# Designing a minibinder against a bacterial EndoU nuclease domain

The target is an EndoU nuclease domain-containing protein from Bacilli.

Target sequence: MENWGKKASRAKVPKVEIPEQSLKHANVGDFTVNPSTGKVSKMKGGGHGQTNIDFLKENGFEVNIEKTYPNGVRTGNVPHHKTPSKRTGTGQSWFPENWTGKDIETAGQQIASQPNFSSAKNGEVIFGDYNGVRVGVIKTDGKIGTIFPDGTKQP

Starting binder sequence: QEAEAALRALARMKAIVNGKLMIIDELVDASPGNPGQRRRYKAIRRRLERLERRLQRLERFLSRFQ

Co-folded model of the target and the binder:
Amino acid sequence: MENWGKKASRAKVPKVEIPEQSLKHANVGDFTVNPSTGKVSKMKGGGHGQTNIDFLKENGFEVNIEKTYPNGVRTGNVPHHKTPSKRTGTGQSWFPENWTGKDIETAGQQIASQPNFSSAKNGEVIFGDYNGVRVGVIKTDGKIGTIFPDGTKQP
Amino acid sequence: QEAEAALRALARMKAIVNGKLMIIDELVDASPGNPGQRRRYKAIRRRLERLERRLQRLERFLSRFQ
């Protein structure tokens, strides 16, 4: 029964490819580097995992959590962000603290397994639920381009 | 009081703009292979950012009448 269930589960839905850079973007985020010092300069995108918060704090950057949803999704800001709308208020979102990069990956694959992802155009945002979290996925070149928690709506 | 009602309405408008900015930022990040679409998303973002600044200025003005 266990082998049958595993085999059936794996065989039923082909996994949508997630480029490694898309996973790193979603979990860790993207940063600029000062070419003169080699040091991290500004955050510029993504970074929805706890790994992003840990990296920011490790590099001495301020992280402000302004709201935590009951399911653990967090919103806030990063003053050292390149994008003005993410420097104050609640423009940055993070998955729950206990989510790993693997959880983010699995959430993205779960949302991309929905019928509306296969019919979506590149650039469309597809939402779904994974482990009680409302997750958005953007389709890019037929693949998962980015994965993020919905900062405006959680169950 | 009229000033308080205006400030509450303003707070709702700011929340809507913030929500739109969250989504548009992810769309910009996810559009590197389509420069035309990326430019369009960035233009929308700039307009939303200008609107956000205008709402903040109006909020400061109205707050003087409380």
């Amino acid at each position: 029964m266990e082998n049958w269930g595993k085999k059936a589960s794996r065989a039923k839905v082909p996994k949508v490819e997630i480029p490694e850079q898309s996973l790193k973007h979603a979990n860790v985020g993207d940063f600029t580097v000062n070419p003169s010092t080699g040091k991290v300069s500004k955050m510029k995108g993504g970074g929805h995992g706890q790994t992003n918060i840990d990296f920011l704090k490790e590099n001495g950057f301020e992280v402000n959590i302004e709201k935590t949803y009951p399911n653990g999704v967090r919103t806030g800001n990063v003053p050292h962000h390149k994008t003005p709308s993410k420097r104050t208020g609640t423009g940055q979102s993070w998955f729950p603290e206990n989510w790993t990069g693997k959880d983010i990956e699995t959430a993205g694959q779960q949302i991309a397994s929905q019928p509306n992802f296969s019919s979506a155009k590149n650039g469309e945002v597809i939402f779904g639920d994974y482990n009680g979290v409302r997750v958005g996925v953007i389709k890019t070149d037929g693949k998962i381009g980015t994965i993020f928690p919905d900062g405006t709506k959680q169950p | 009081q009229e000033a308080e009602a205006a400030l509450r309405a303003l707070a709702r408008m700011k929340a809507i703009v913030n929500g739109k900015l969250m989504i548009i930022d992810e769309l910009v990040d996810a559009s590197p292979g389509n420069p035309g679409q990326r430019r369009r998303y960035k233009a929308i973002r700039r307009r939303l950012e200008r609107l956000e600044r205008r709402l903040q200025r109006l909020e400061r003005f109205l707050s003087r009448f409380q």

All structures and binding effects here are computed estimates that only experiments could confirm.

## Mutant 1

Three changes are made in the binder's first helix: M to Q at position 22, L to Q at position 27 and A to Q at position 30. M22 packs against target G91 and G151, and L27 against G123 and I138. A30 rests on I138, and its backbone hydrogen-bonds to T140.

The combination is predicted to be beneficial and becomes the best design so far. Q22 hydrogen-bonds to the target backbone at T90 and G151, and Q27 does so at G123. Q30 lies across I138, G145 and T146, bonding to T140 and the G145 backbone. Binder N18 loses its bond to T90, and binder I23 leaves F148. Glycines leave their backbone accessible, which probably suits glutamine's amide, though no single change can be credited.

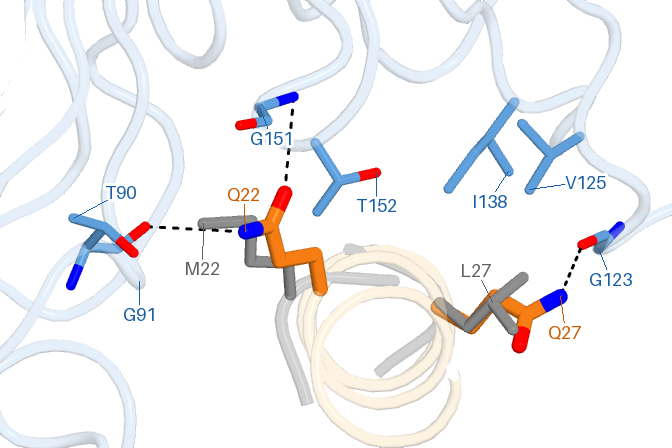
M to Q at position 22 and L to Q at position 27, with old side chains in gray, new ones in orange and target residues, including T90, G123 and G151, in blue. Here and below, any dashes link polar atoms that lie close in one sampled model; the text follows the consensus of the predictions, so the two can differ.

## Mutant 2

This mutant changes I to A at position 23 and D to L at position 25. Binder I23 now sits on target V125 and F127, while D25 hydrogen-bonds to S85 and leans on K86.

The pair is predicted to be deleterious and is dropped. A23 and L25 only graze the target, although binder Q22 gains contacts with F148 and D150. Alanine is probably too small to cover the hydrophobic patch, and leucine's side chain cannot bond to S85.

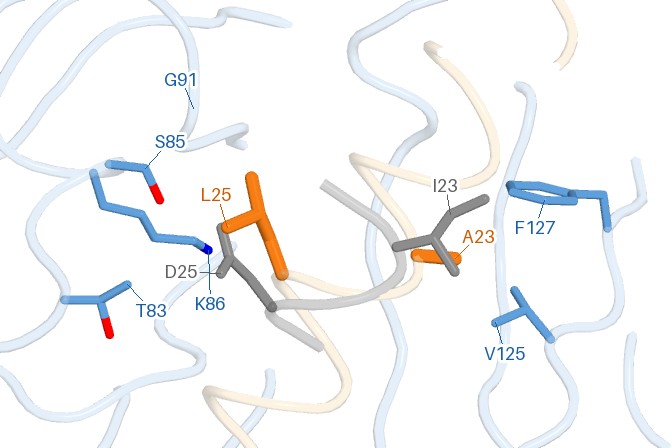
I to A at position 23 and D to L at position 25, with target S85, K86, V125 and F127.

## Mutant 3

The changes are I to M at position 23 and Q to L at position 27. Binder I23 covers target V125 and F127, and Q27 bonds to the G123 backbone.

The predicted effect is deleterious, so neither is kept. M23 retains isoleucine's partners, while L27 packs on G123 and I138 without the hydrogen bond. Binder Q22 gains packing and binder D25 forms a salt bridge with K86, but the lost bond or methionine's greater flexibility may cost more.

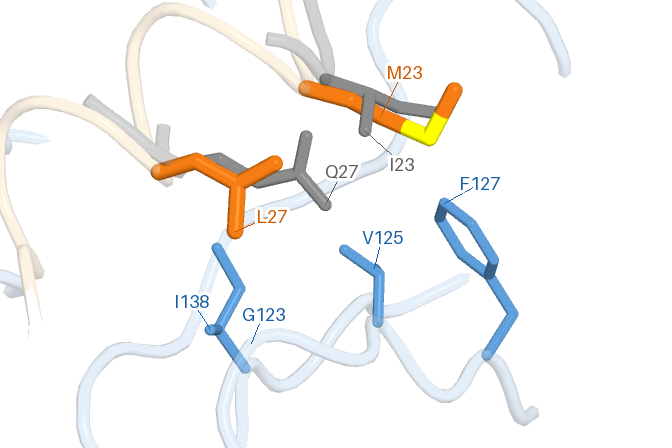
I to M at position 23 and Q to L at position 27, with target G123, V125, F127 and I138.

## Mutant 4

Here the binder changes from D to E at position 25 and from E to W at position 26. D25 contacts target S85 and K86. E26 hydrogen-bonds to H48 and packs against I138 and F148.

This mutant is predicted to be strongly deleterious and is discarded. No reliable bound arrangement emerges. Tryptophan may be too bulky for the space that glutamate fills, although its effect is not isolated.

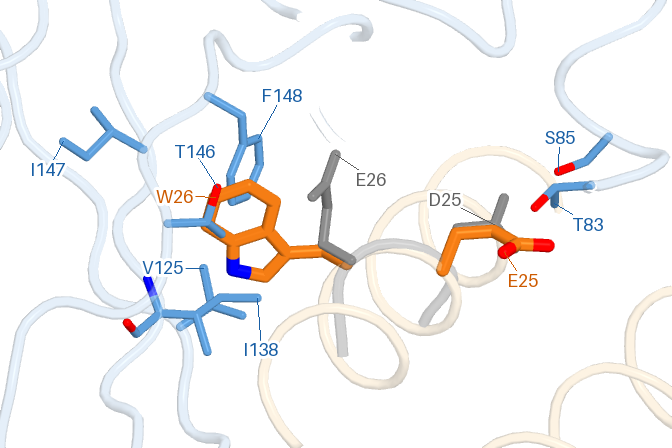
D to E at position 25 and E to W at position 26, laid onto the earlier design's pose beside target S85, I138 and F148.

## Mutant 5

E to Y at position 26 is paired with R to I at position 45. Binder E26 contacts target H48, I138 and F148, whereas R45, in the second helix, just brushes T83.

A strongly deleterious effect is predicted, and both changes are dropped. The binder again cannot be placed with confidence. An aromatic ring may be a poor substitute for the carboxylate that bonds to H48, but I45 could also contribute.

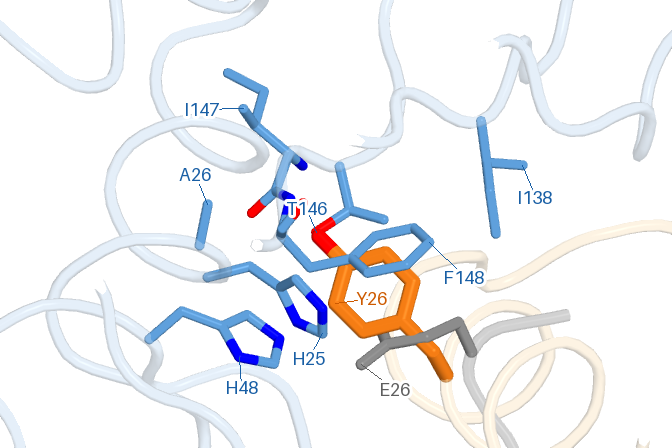
E to Y at position 26, laid onto the earlier design's pose beside target H48, I138 and F148.

## Mutant 6

This mutant combines I to M at position 23 with D to E at position 25. Binder I23 lies on target V125 and F127, and D25 on S85 and K86.

Together they are predicted to be deleterious and are not kept. M23 has the same partners as before. E25 holds the bond to S85 but no longer packs on K86, which forms a salt bridge with binder E26. The contacts explain little, though both new side chains are more flexible and may be costlier to fix in place.

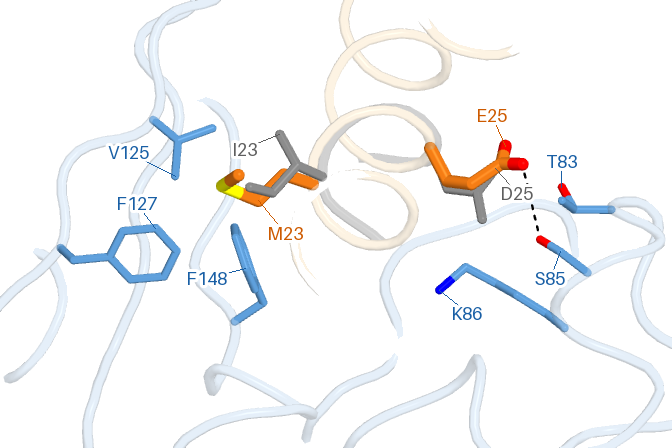
I to M at position 23 and D to E at position 25, with target S85, K86, V125 and F127.

## Mutant 7

The only change is G to A at position 19, in the first helix. Binder G19 makes marginal contact with target T152.

Alanine is predicted to be beneficial, giving a new best design so far. Its methyl group packs on T152, and binder Q22 now lies against F148 and D150, hydrogen-bonding to the latter. Those Q22 contacts also appear in mutant 2, so they are not sufficient alone. The gain plausibly comes from filling a small gap and from alanine's stronger preference for helices.

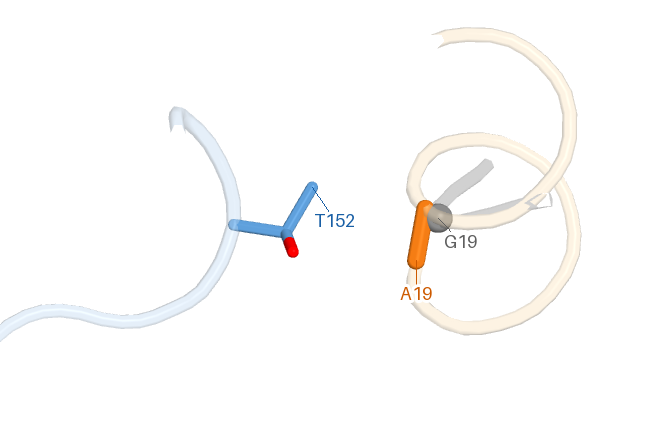
G to A at position 19, with target T152.

## Mutant 8

The binder changes from E to N at position 26. E26 bonds to target H48 and packs against I138 and F148.

This change is predicted to be deleterious and is dropped. N26 keeps only F148, and binder I23 slips off F127. Asparagine is shorter and uncharged, so the site probably needs glutamate's reach, its charge or both.

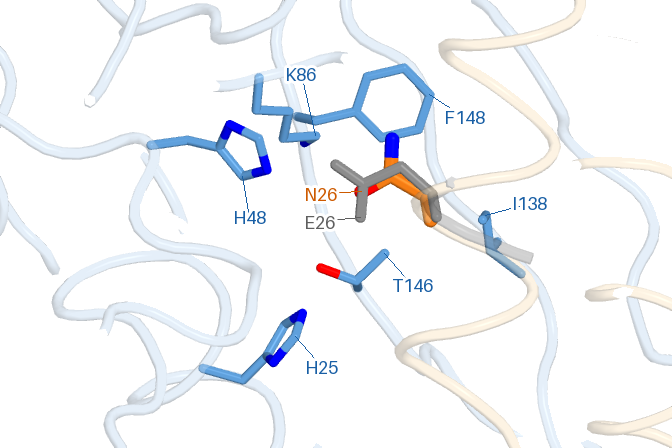
E to N at position 26, with target H48, K86, I138 and F148.

## Mutant 9

Both changes lie in the second helix: Y to S at position 41 and R to Y at position 45. Binder Y41 skims target G123, and R45 skims T83.

The prediction is deleterious, leaving the best design so far unchanged. S41 has no lasting target contact. Y45 packs on S85 and hydrogen-bonds to it, while binder D29 loses contact with H25. The new bond may come at the expense of the first helix's fit, but the cause is unclear.

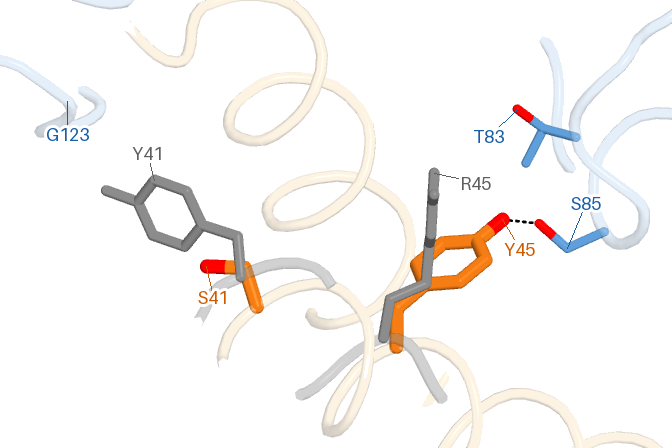
Y to S at position 41 and R to Y at position 45, with target T83, S85 and G123.

## Mutant 10

This mutant reverses a charge, changing D to K at position 29. Binder D29 rests against target H25.

Lysine is predicted to be strongly deleterious and is rejected. K29 still touches H25, but other contacts shift. Binder Q22 loses D150 and E26 loses F148, while N18, Q22 and I23 gain contacts with T90, S93 and F148, respectively. A long, positive side chain near target H25 and K44 may push the helix out of its favored position.

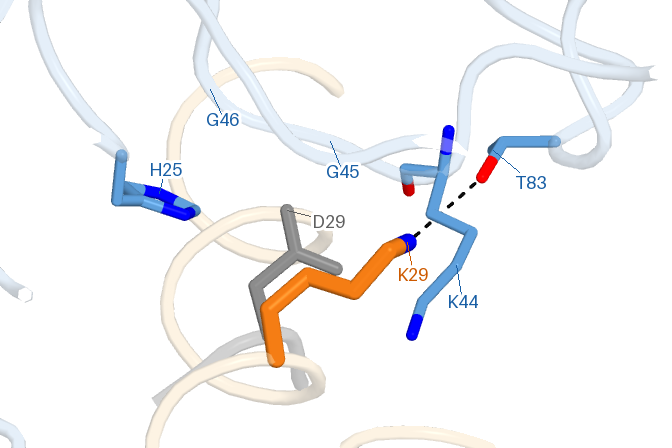
D to K at position 29, with target H25, K44, G45 and G46.

## Mutant 11

The change is Y to I at position 41, where the binder's tyrosine lightly touches target G123.

It is predicted to be neutral and is not carried forward. I41 makes no persistent target contact, and binder E26 gains a salt bridge with K86. The tyrosine ring therefore seems to contribute little.

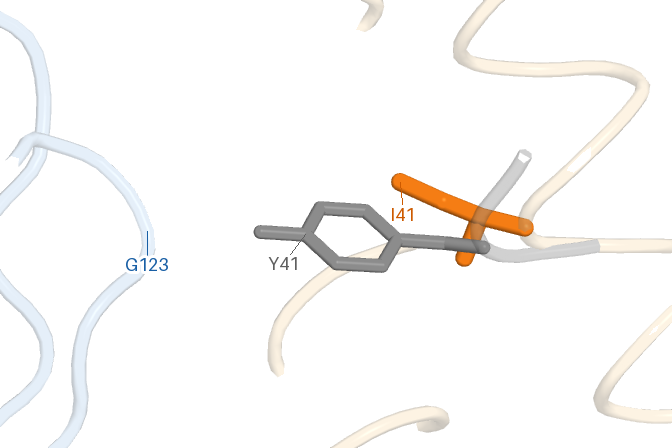
Y to I at position 41, with target G123.

## Mutant 12

Q to E at position 27 accompanies R to I at position 45. Binder Q27 bonds to the target's G123 backbone, and R45 lies at the edge of T83.

The pair is predicted to be strongly deleterious and is discarded. No dependable complex is modelled. Unlike glutamine, a charged glutamate cannot donate a hydrogen bond to a backbone carbonyl, which may matter here. However, I45 is also present in mutant 5 and could underlie both results.

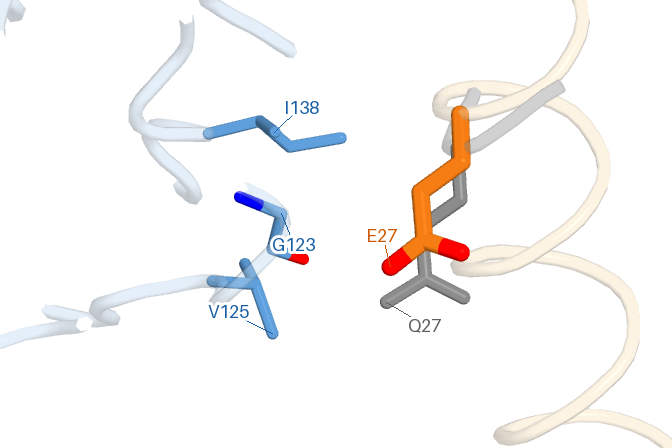
Q to E at position 27, with target G123, V125 and I138.

## Mutant 13

The changes are D to P at position 29 and L to I at position 58. Binder D29 packs on target H25, while L58, in the second helix, has no regular target contact.

This combination is predicted to be beneficial and becomes the best design so far. P29 only brushes H25, and I58 stays off the interface. Binder Q22 adds packing on T152, D25 reaches T83, and E26 gives up I138 while forming a salt bridge with K86. Proline near the end of the first helix may adjust how it sits, but the two changes are not separated.

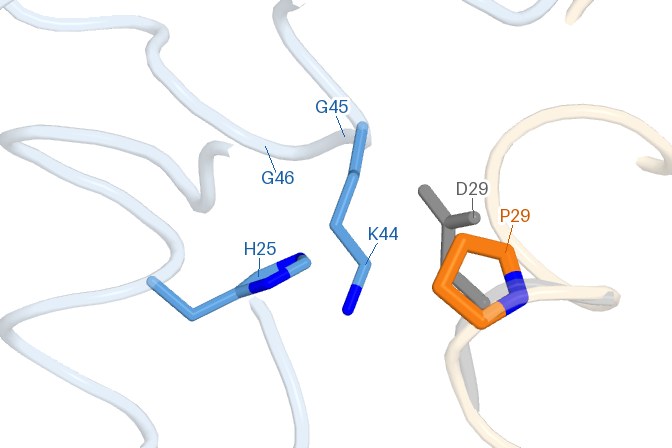
D to P at position 29, with target H25, K44, G45 and G46.

## Mutant 14

This mutant changes Q to K at position 22, Q to A at position 30 and Y to F at position 41. Binder Q22 bonds to target D150 and the G151 backbone and packs on F148 and T152. Q30 bonds to T140 and covers I138, G145 and T146. Y41 grazes G123.

The set is predicted to be deleterious and is dropped. K22 bonds to T90 and keeps T152 but abandons F148, D150 and G151. A30 loses G145 and bonds to T140 through its backbone, while F41 packs on G123. Losing the glutamines' contacts is the likeliest cost.

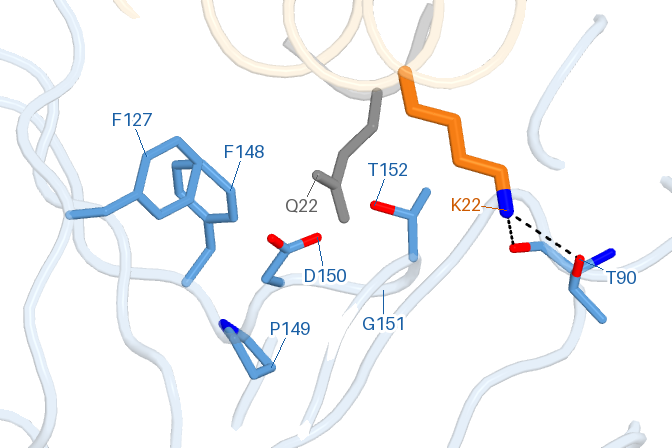
Q to K at position 22, with target T90, F148, D150, G151 and T152.

## Mutant 15

E to A at position 26 is combined with Q to M at position 30. Binder E26 bonds to target H48, pairs with K86 and packs on F148. Q30 bonds to T140 and packs on I138, G145 and T146.

The predicted effect is strongly deleterious, and neither change is kept. The binder's placement becomes too uncertain to assign contacts. Both replacements remove polar groups that probably anchor the helix.

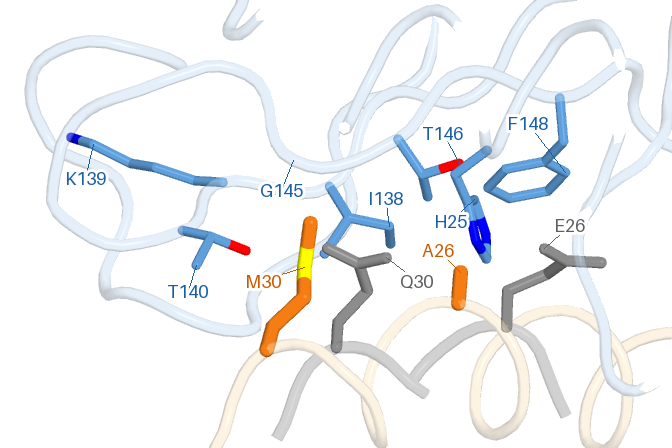
E to A at position 26 and Q to M at position 30, with target I138, T140, G145 and F148.

## Mutant 16

The binder changes from D to N at position 25 and from R to H at position 38. D25 bonds to target S85 and packs on T83 and K86. R38, in the second helix, makes no sustained target contact.

The pair is predicted to be beneficial and is kept. N25 retains S85 and K86 but not T83, and H38 stays clear of the target. Binder L21 gains packing on S85, and I23 on V125. Position 25 may need a short polar group more than a charge, though H38 could share the credit.

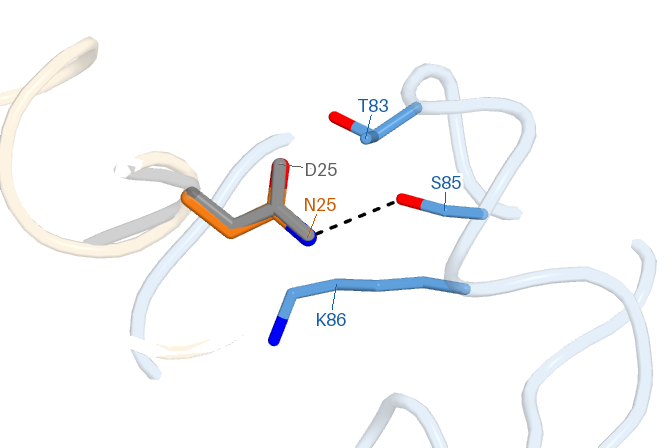
D to N at position 25, with target T83, S85 and K86.

## The resulting design

Mutant 16 is the best design overall. It carries A19, Q22, N25, Q27, P29, Q30, H38 and I58, has a confidently modelled interface and is predicted to be strongly beneficial relative to the start.

Final binder sequence: QEAEAALRALARMKAIVNAKLQIINEQVPQSPGNPGQHRRYKAIRRRLERLERRLQRIERFLSRFQ

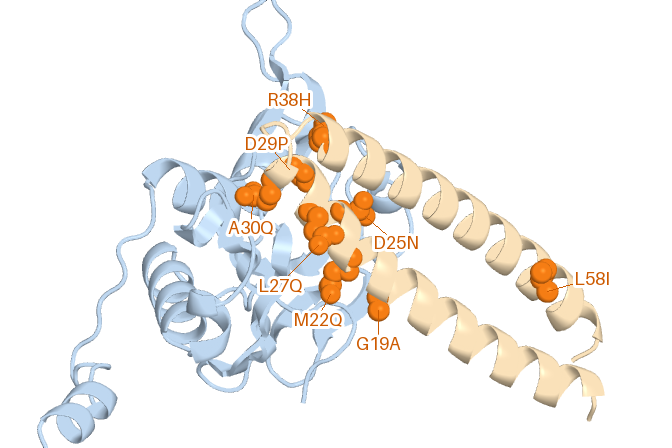
The whole final complex, with the target in pale blue, the binder in pale orange and side chains that differ from the start as orange spheres.

## What this target wants from a binder

The predictions favor a mostly polar contact face on the binder's first helix. Glutamate at position 26 appears central, meeting target H48, K86 and F148, and every mutant that replaces it fares worse. Glutamines at 22, 27 and 30 are favored as a group, reaching the target backbone at G151, G123 and G145, along with D150 and T140.

The preferred designs also have isoleucine at 23 against target V125 and F127, alanine rather than glycine at 19 beside T152, and a short polar residue at 25 for S85. Binder L21 and E49 add contacts around target S85, but neither is varied. Proline at 29 is favored alongside I58, and position 41 tolerates isoleucine.

The predictions argue most directly against lysine at 29 and asparagine at 26. Aromatic residues or alanine at 26, glutamate at 27, methionine at 30 and isoleucine at 45 also look risky, although each is tested only alongside another change.